# Side-chain swaps in a minibinder against a CheW-like domain

A valine flanked by nearby aspartates marks this site on a bacterial CheW-like domain-containing protein, placing a hydrophobic patch and negative charge on the same strand.

Target sequence: MEIVENNEEIKGKQISKQLCGFKIKGDYYAVSVLDVQEVIKPHSLTPVPLSPDYVKGLINLRGQIVTSISLRRLFKMDDATEADHMNIIVRSGDSLYALMVDEILDVIDVEEQTYENIPDTINEEIKKYINGVHKLENHLLILLDLEKVLTVDI

Starting 63-residue minibinder: GEIVRRMMEEYRRLYENAGSEREKRQVFREAFRYLLALLEYGSPDSSDEEISLHVEDLFAMVR

A model of the two together, with the target as the first chain:
Amino acid sequence: MEIVENNEEIKGKQISKQLCGFKIKGDYYAVSVLDVQEVIKPHSLTPVPLSPDYVKGLINLRGQIVTSISLRRLFKMDDATEADHMNIIVRSGDSLYALMVDEILDVIDVEEQTYENIPDTINEEIKKYINGVHKLENHLLILLDLEKVLTVDI
Amino acid sequence: GEIVRRMMEEYRRLYENAGSEREKRQVFREAFRYLLALLEYGSPDSSDEEISLHVEDLFAMVR
Repeated sequence: MEIVENNEEIKGKQISKQLCGFKIKGDYYAVSVLDVQEVIKPHSLTPVPLSPDYVKGLINLRGQIVTSISLRRLFKMDDATEADHMNIIVRSGDSLYALMVDEILDVIDVEEQTYENIPDTINEEIKKYINGVHKLENHLLILLDLEKVLTVDI
Repeated sequence: GEIVRRMMEEYRRLYENAGSEREKRQVFREAFRYLLALLEYGSPDSSDEEISLHVEDLFAMVR
């Protein structure tokens, strides 16, 4: 008699995954590479009337309209200068968003076992936007929850 | 430009011929570092728009 439950290990197996890392005000964040479409330098923004201050405007990216979200403003931090930011274009459903970040870092391989729930020491203003953290050798990598970040009414 | 296009073709070949998922992830990481450096420091034969399109192709490859 064969034991069918052994094949379910493939479905439940936790595999290393890759994250796209970035910095905001000296702290390290990431999103899954599977959610990233591309990275771009600063682009001209078309203002959106009556939008929240973290909606910085719209980018026309090769004919696609992309909503630009300032993570500094979302986290209630001061703005960086426009010349010092980069944009991570992320996919959410059928829509594209530009996450404005201070600096794009590397693609980072992480293992499930380094994942931890949100530490109590994390700034309360950002806790609602994160899934958890990966404890890396010399720093915490804060994993953003894109669903919570991108829950904006325009 | 031709230089970046040839480099990305080589990264794709390395990715497709990699012997393990770990090797595929390493190739992807190196290709991303290359493109990001070109955005940061400039490319002699490619515009920022062209480099960003290569980044889009790179991320599409791993999806």

All structures here were predicted, and every binding outcome was computed from them rather than measured.

In the starting model, binder helix 2 laid F28 and F32 against that valine, target V107, while its arginines paired with target D106 and D109. Helix 3 ran along target V33 to K41, and the binder's terminal R63 hydrogen-bonded to the backbone of target V36. Each mutant was built from, and compared with, the working design, meaning the best one so far.

## R29K/E56H

Against the target, the R29K/E56H mutant was predicted to perform better than the start, and it became the working design. On helix 2, K29 kept the salt bridge to target D109 and the contact with V107, but left D106. On helix 3, H56 still lay against target Q37 and E38, giving up a salt bridge to R62 but no longer placing a negative charge beside E38. Relieving that repulsion may have helped, though neither swap was tested alone.

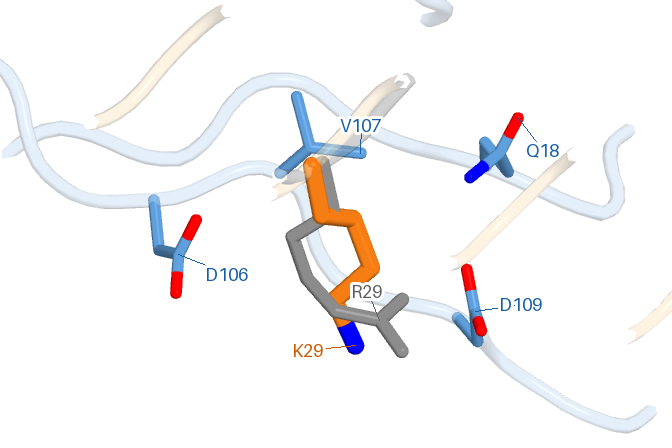
R29K beside target Q18, D106, V107 and D109, with the old side chain gray, the new one orange and target residues blue. Each close-up shows one of several predicted models, with close polar atoms joined by dashes; the text counts only contacts that most of the models share.

## D48A/R63M

With D48A/R63M made, predicted binding was poorer. Alanine removed helix 3's salt bridge to target K41. M63 rested against target R91 without arginine's like charge, but lost the contact with L34 and the hydrogen bond to the V36 backbone. Either swap could have been responsible.

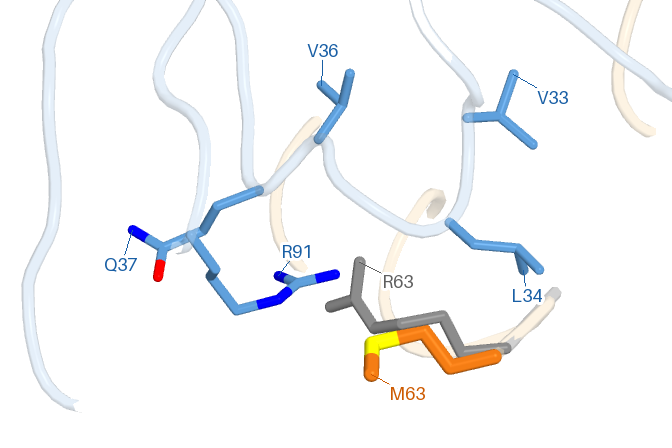
R63M near target L34, V36 and R91.

## F28I/L53K

Introducing F28I/L53K gave looser modelled binding. Isoleucine, shorter than phenylalanine, still met target Q18 and V107 but no longer reached V33. On helix 3, L53 had leaned on target R62, whereas lysine only grazed it, perhaps because both were positively charged.

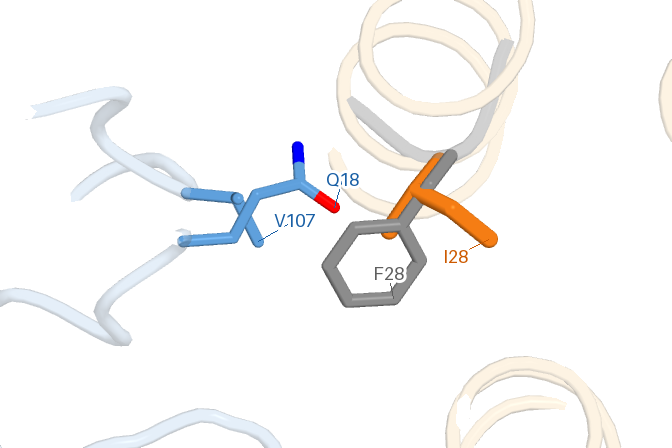
F28I with target Q18 and V107, the old binder overlaid on the new pose.

## E21D/F59Y

Incorporating E21D/F59Y reduced predicted affinity. Binder position 21 made no lasting contact in either form, and Y59 covered target V33 and V36 as phenylalanine had. A hydroxyl may be costly beside these valines, but the contacts did not explain the decline.

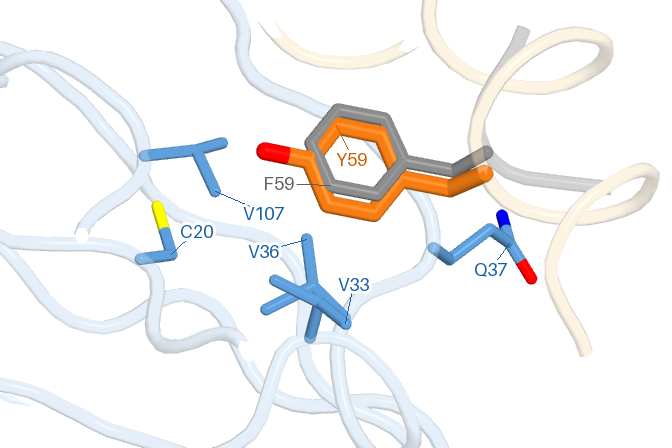
F59Y among target V33, V36, Q37 and V107.

## F28G/V55A

F28G/V55A was predicted to disfavor complex formation strongly. Glycine erased position 28's contacts with target Q18, V33 and V107, and A55 kept target E38 but lost V39. Binder F59 picked up target Q37 and E38, evidently without compensating. Both swaps removed hydrophobic bulk, and glycine may also have destabilized helix 2.

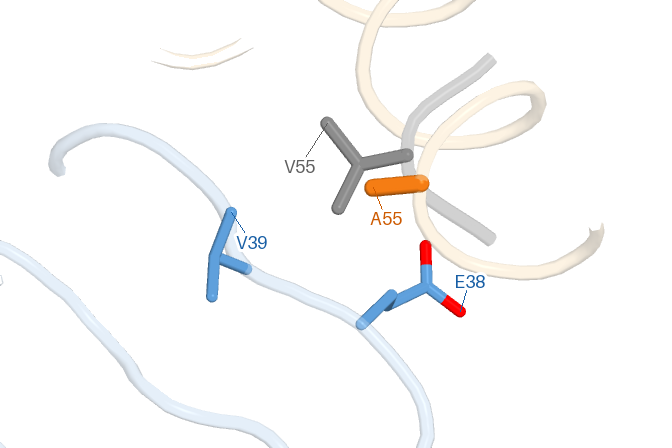
V55A opposite target E38 and V39.

## L53E/R63E

When L53E/R63E went into the binder, computed affinity fell sharply. Glutamate might seem a good match for target R62 and R91, yet neither pairing produced a salt bridge. E53 simply lay against R62, while E63 lost the bond to target V36 and only brushed L34. Binder F28 also parted from target Q18.

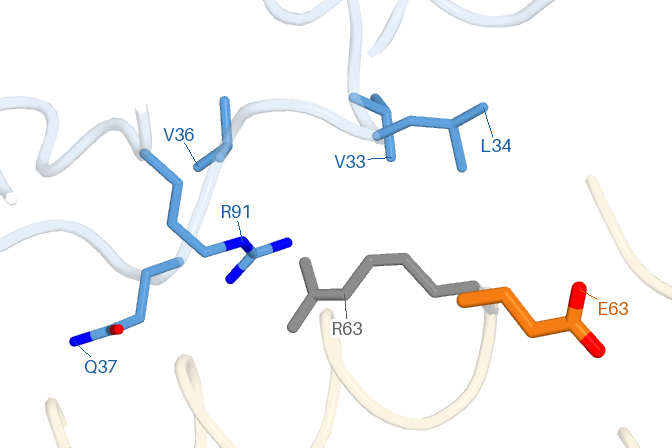
R63E beside target L34, V36 and R91.

## F32I/R63L

The F32I/R63L mutant performed far worse than the working design in the prediction. Binder F32 had spanned target V39, I104 and V107, and R63 had made a hydrogen bond that a leucine side chain cannot offer. The mutant could not be placed reliably on the target, so its own contacts remained unknown.

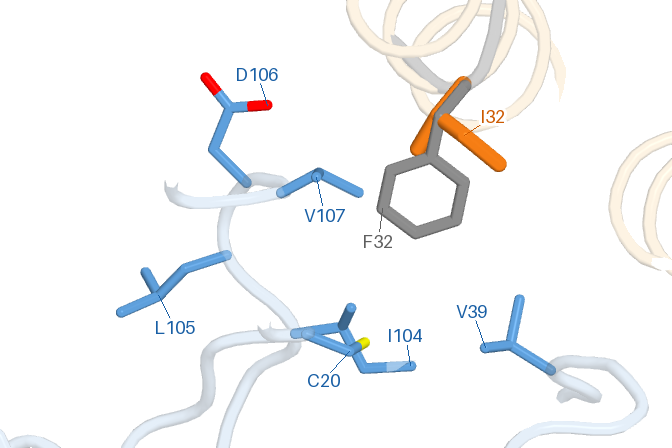
F32I overlaid on the earlier design's pose, near target V39, I104 and V107.

## R25L/E40I

Once R25L/E40I was made, binding was expected to be poorer. On helix 2, L25 touched target Q18 and D109 but could not form arginine's salt bridge, and I40 lost glutamate's faint contact with target I104. Binder L39 gained target V39 and M86, while F28 lost Q18. The missing charge pair was a plausible cause.

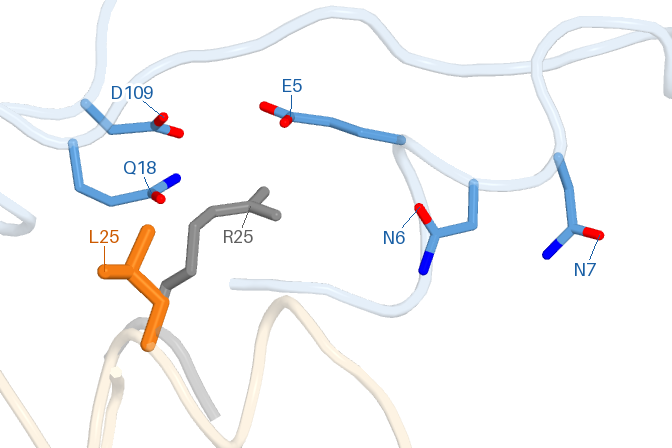
R25L near target Q18 and D109.

## E21H/F59M

Introducing E21H/F59M left modelled binding about steady, and neither swap was kept. H21 only grazed target E8. M59 retained target V33 and V36 and added Q37, although binder F32 lost target V39 and R33 stopped packing against D106. A flexible hydrophobic chain seemed an adequate substitute for the ring at 59.

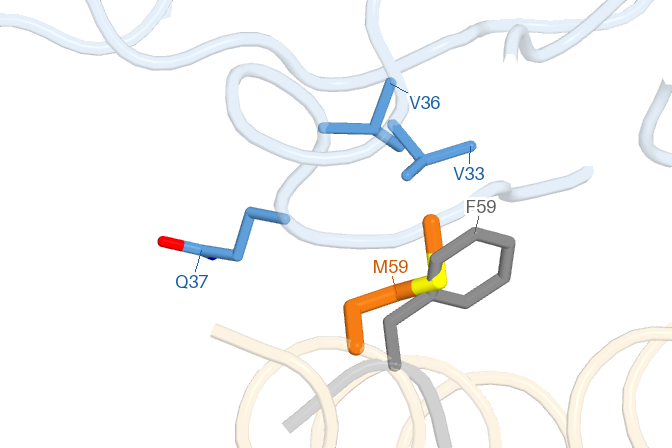
F59M against target V33, V36 and Q37.

## F32I/L36Y

Incorporating F32I/L36Y greatly reduced predicted affinity. I32 kept only target V107, while Y36, a helical turn away, covered V39 and I104. Elsewhere, binder R25 lost its salt bridge to target D109, F28 lost Q18 and V55 lost V39. Moving the aromatic bulk along helix 2 appeared to disturb the wider fit.

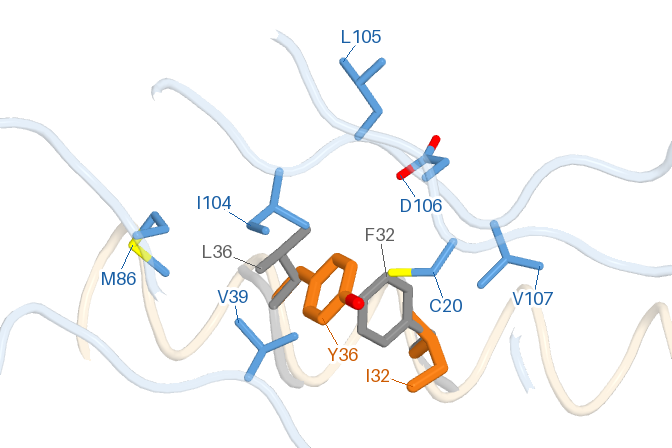
F32I and L36Y facing target V39, I104 and V107.

## R22A/R63E

R22A/R63E likely disfavored complex formation, according to the model. Binder R22 had merely brushed target N6, so alanine removed little from the interface. E63 again lost the V36 backbone bond, and F28 again left target Q18, making position 63 the stronger suspect.

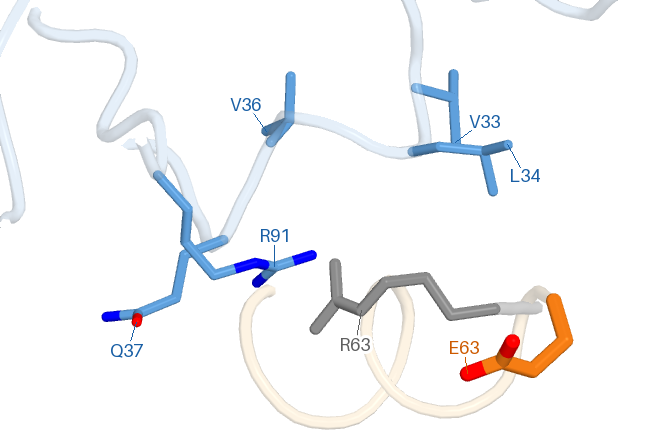
R63E with target V33, L34, V36 and R91.

## R25Y/V55K

With R25Y/V55K in the binder, predicted affinity fell steeply. No dependable binding arrangement emerged, so only the old contacts offered clues. Tyrosine removed the positive partner of target D109, and lysine put a charge where valine had fitted against target E38 and the hydrophobic V39.

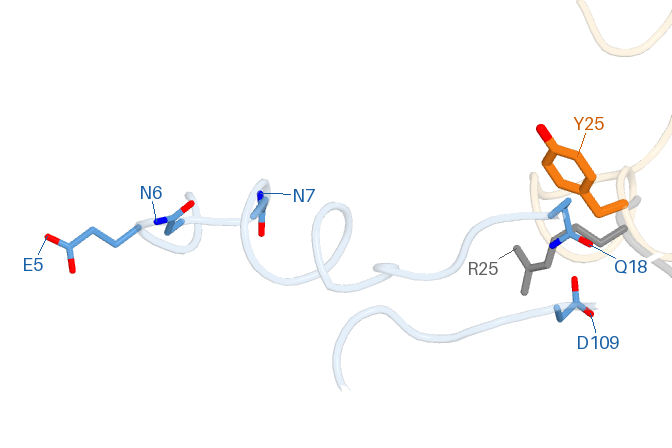
R25Y near target Q18 and D109.

## E49D/V55L

The E49D/V55L mutant was computed to outperform the working design, and both swaps were carried forward. Position 49 stayed peripheral, trading a glancing contact with target R62 for one with H43. L55 kept target E38 and V39, while binder L39 gained V39 and M86, F59 gained Q37, and F32 lost V39. The larger leucine may have filled this space better, consistent with the poor showing of the alanine and lysine mutants.

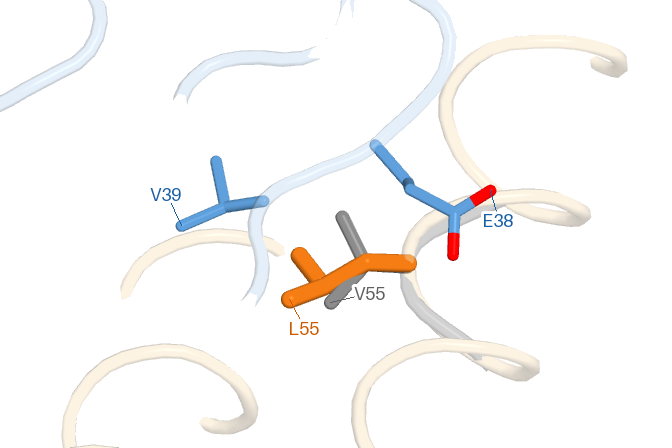
V55L beside target E38 and V39.

## R25N/K29N

With R25N/K29N made, predicted binding was much poorer. N25 touched target Q18 and D109 but lost S16 and the backbone hydrogen bond with Q18. N29 made its own hydrogen bond to Q18 but gave up the D109 salt bridge, and binder F28 lost target V33. Short, neutral amides seemed ill suited to this acidic edge.

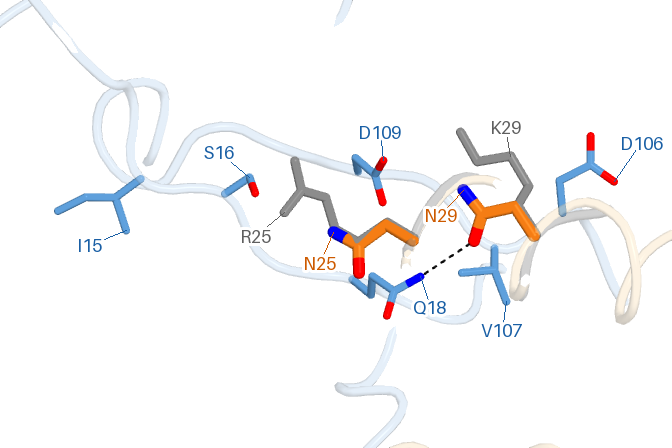
R25N and K29N around target S16, Q18, V107 and D109.

## S52E/H56Y

Introducing S52E/H56Y produced roughly steady computed binding, so the working design stood. Binder S52 had hydrogen-bonded to the backbone of target V39; the longer glutamate instead bonded to the K41 backbone and H43 and lay against I40. Y56 kept histidine's partners, target Q37 and E38. Any gain may have been offset as binder L39 lost target M86 and L55 lost E38.

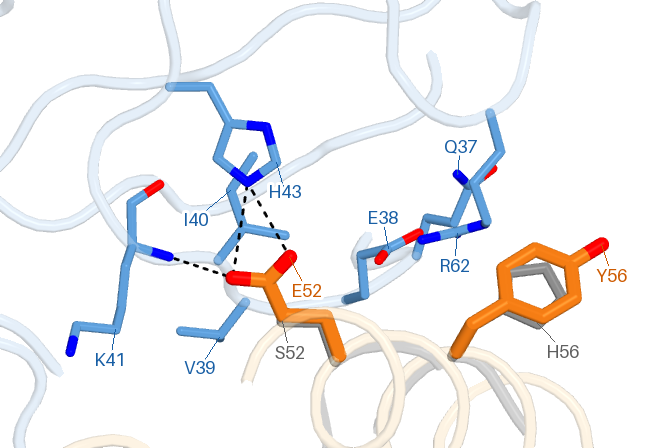
S52E and H56Y along target Q37, E38, V39, I40, K41 and H43.

## E40Y/R63Q

Incorporating E40Y/R63Q hardly altered predicted affinity, and the pair was not adopted. Y40 turned marginal contacts into packing against target M86 and a hydrogen bond to the I104 backbone. Q63 preserved the bond to target V36 and added others to R91 and the V33 and L34 backbones. The extra bonds brought no clear gain, perhaps because polar groups must shed water to form them.

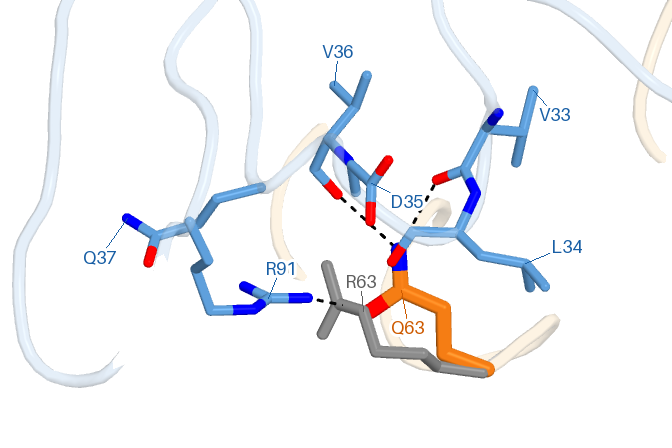
R63Q among target V33, L34, V36 and R91.

## R22K/A37S

R22K/A37S was predicted to favor complex formation, and the mutant became the working design. Neither helix 2 position held a lasting contact with the target before or after, so the contacts left this gain unexplained.

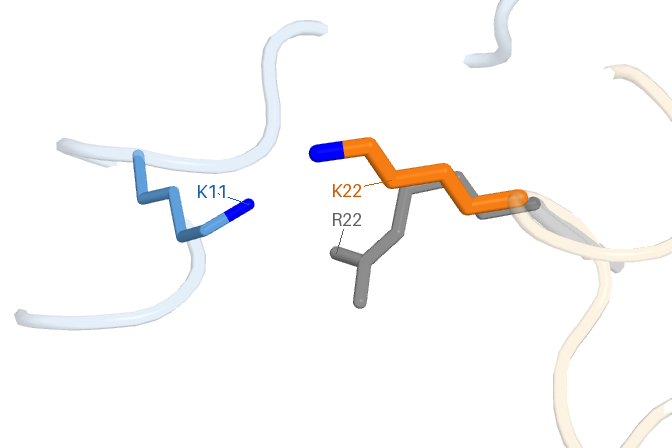
R22K shown with target K11.

## The resulting design

The best design carried R22K/R29K/A37S/E49D/V55L/E56H. It was predicted to bind far better than the start, with a confidently modelled interface.

Final sequence: GEIVRRMMEEYRRLYENAGSEKEKRQVFKEAFRYLLSLLEYGSPDSSDDEISLHLHDLFAMVR

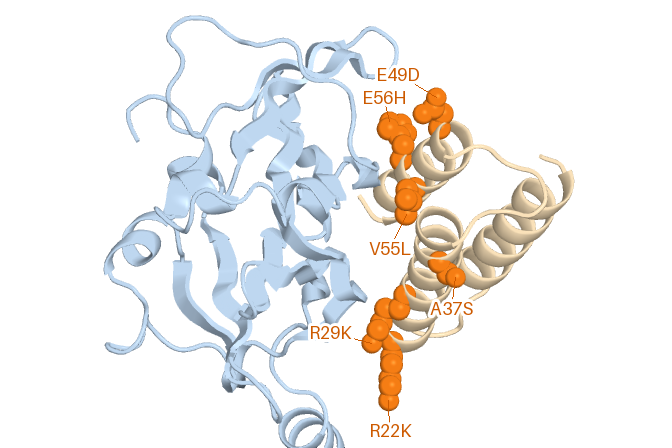
The final complex, with the target pale blue, the binder pale orange and side chains that differ from the start as orange spheres.

## What this target wants from a binder

Because swaps came in pairs, preferences at single positions remain inferences. On helix 2, the predictions favored phenylalanines at 28 and 32 over target V33, I104 and V107, supported by binder L36 and L39. Long, positive side chains at 25 and 29 suited the region around target D109, while binder R33, never varied, paired with D106.

On helix 3, they favored leucine at 55, a nonpolar phenylalanine or methionine at 59, and histidine or tyrosine at 56 beside target E38. The best design also kept D48 against target K41 and L53 against R62. At terminal position 63, arginine or glutamine preserved the hydrogen bond to the target's V36 backbone.

The predictions went against mutants that shrank the helix 2 phenylalanines, removed the positive charges near target D109, put charge at 53 or 55, or gave up that terminal hydrogen bond.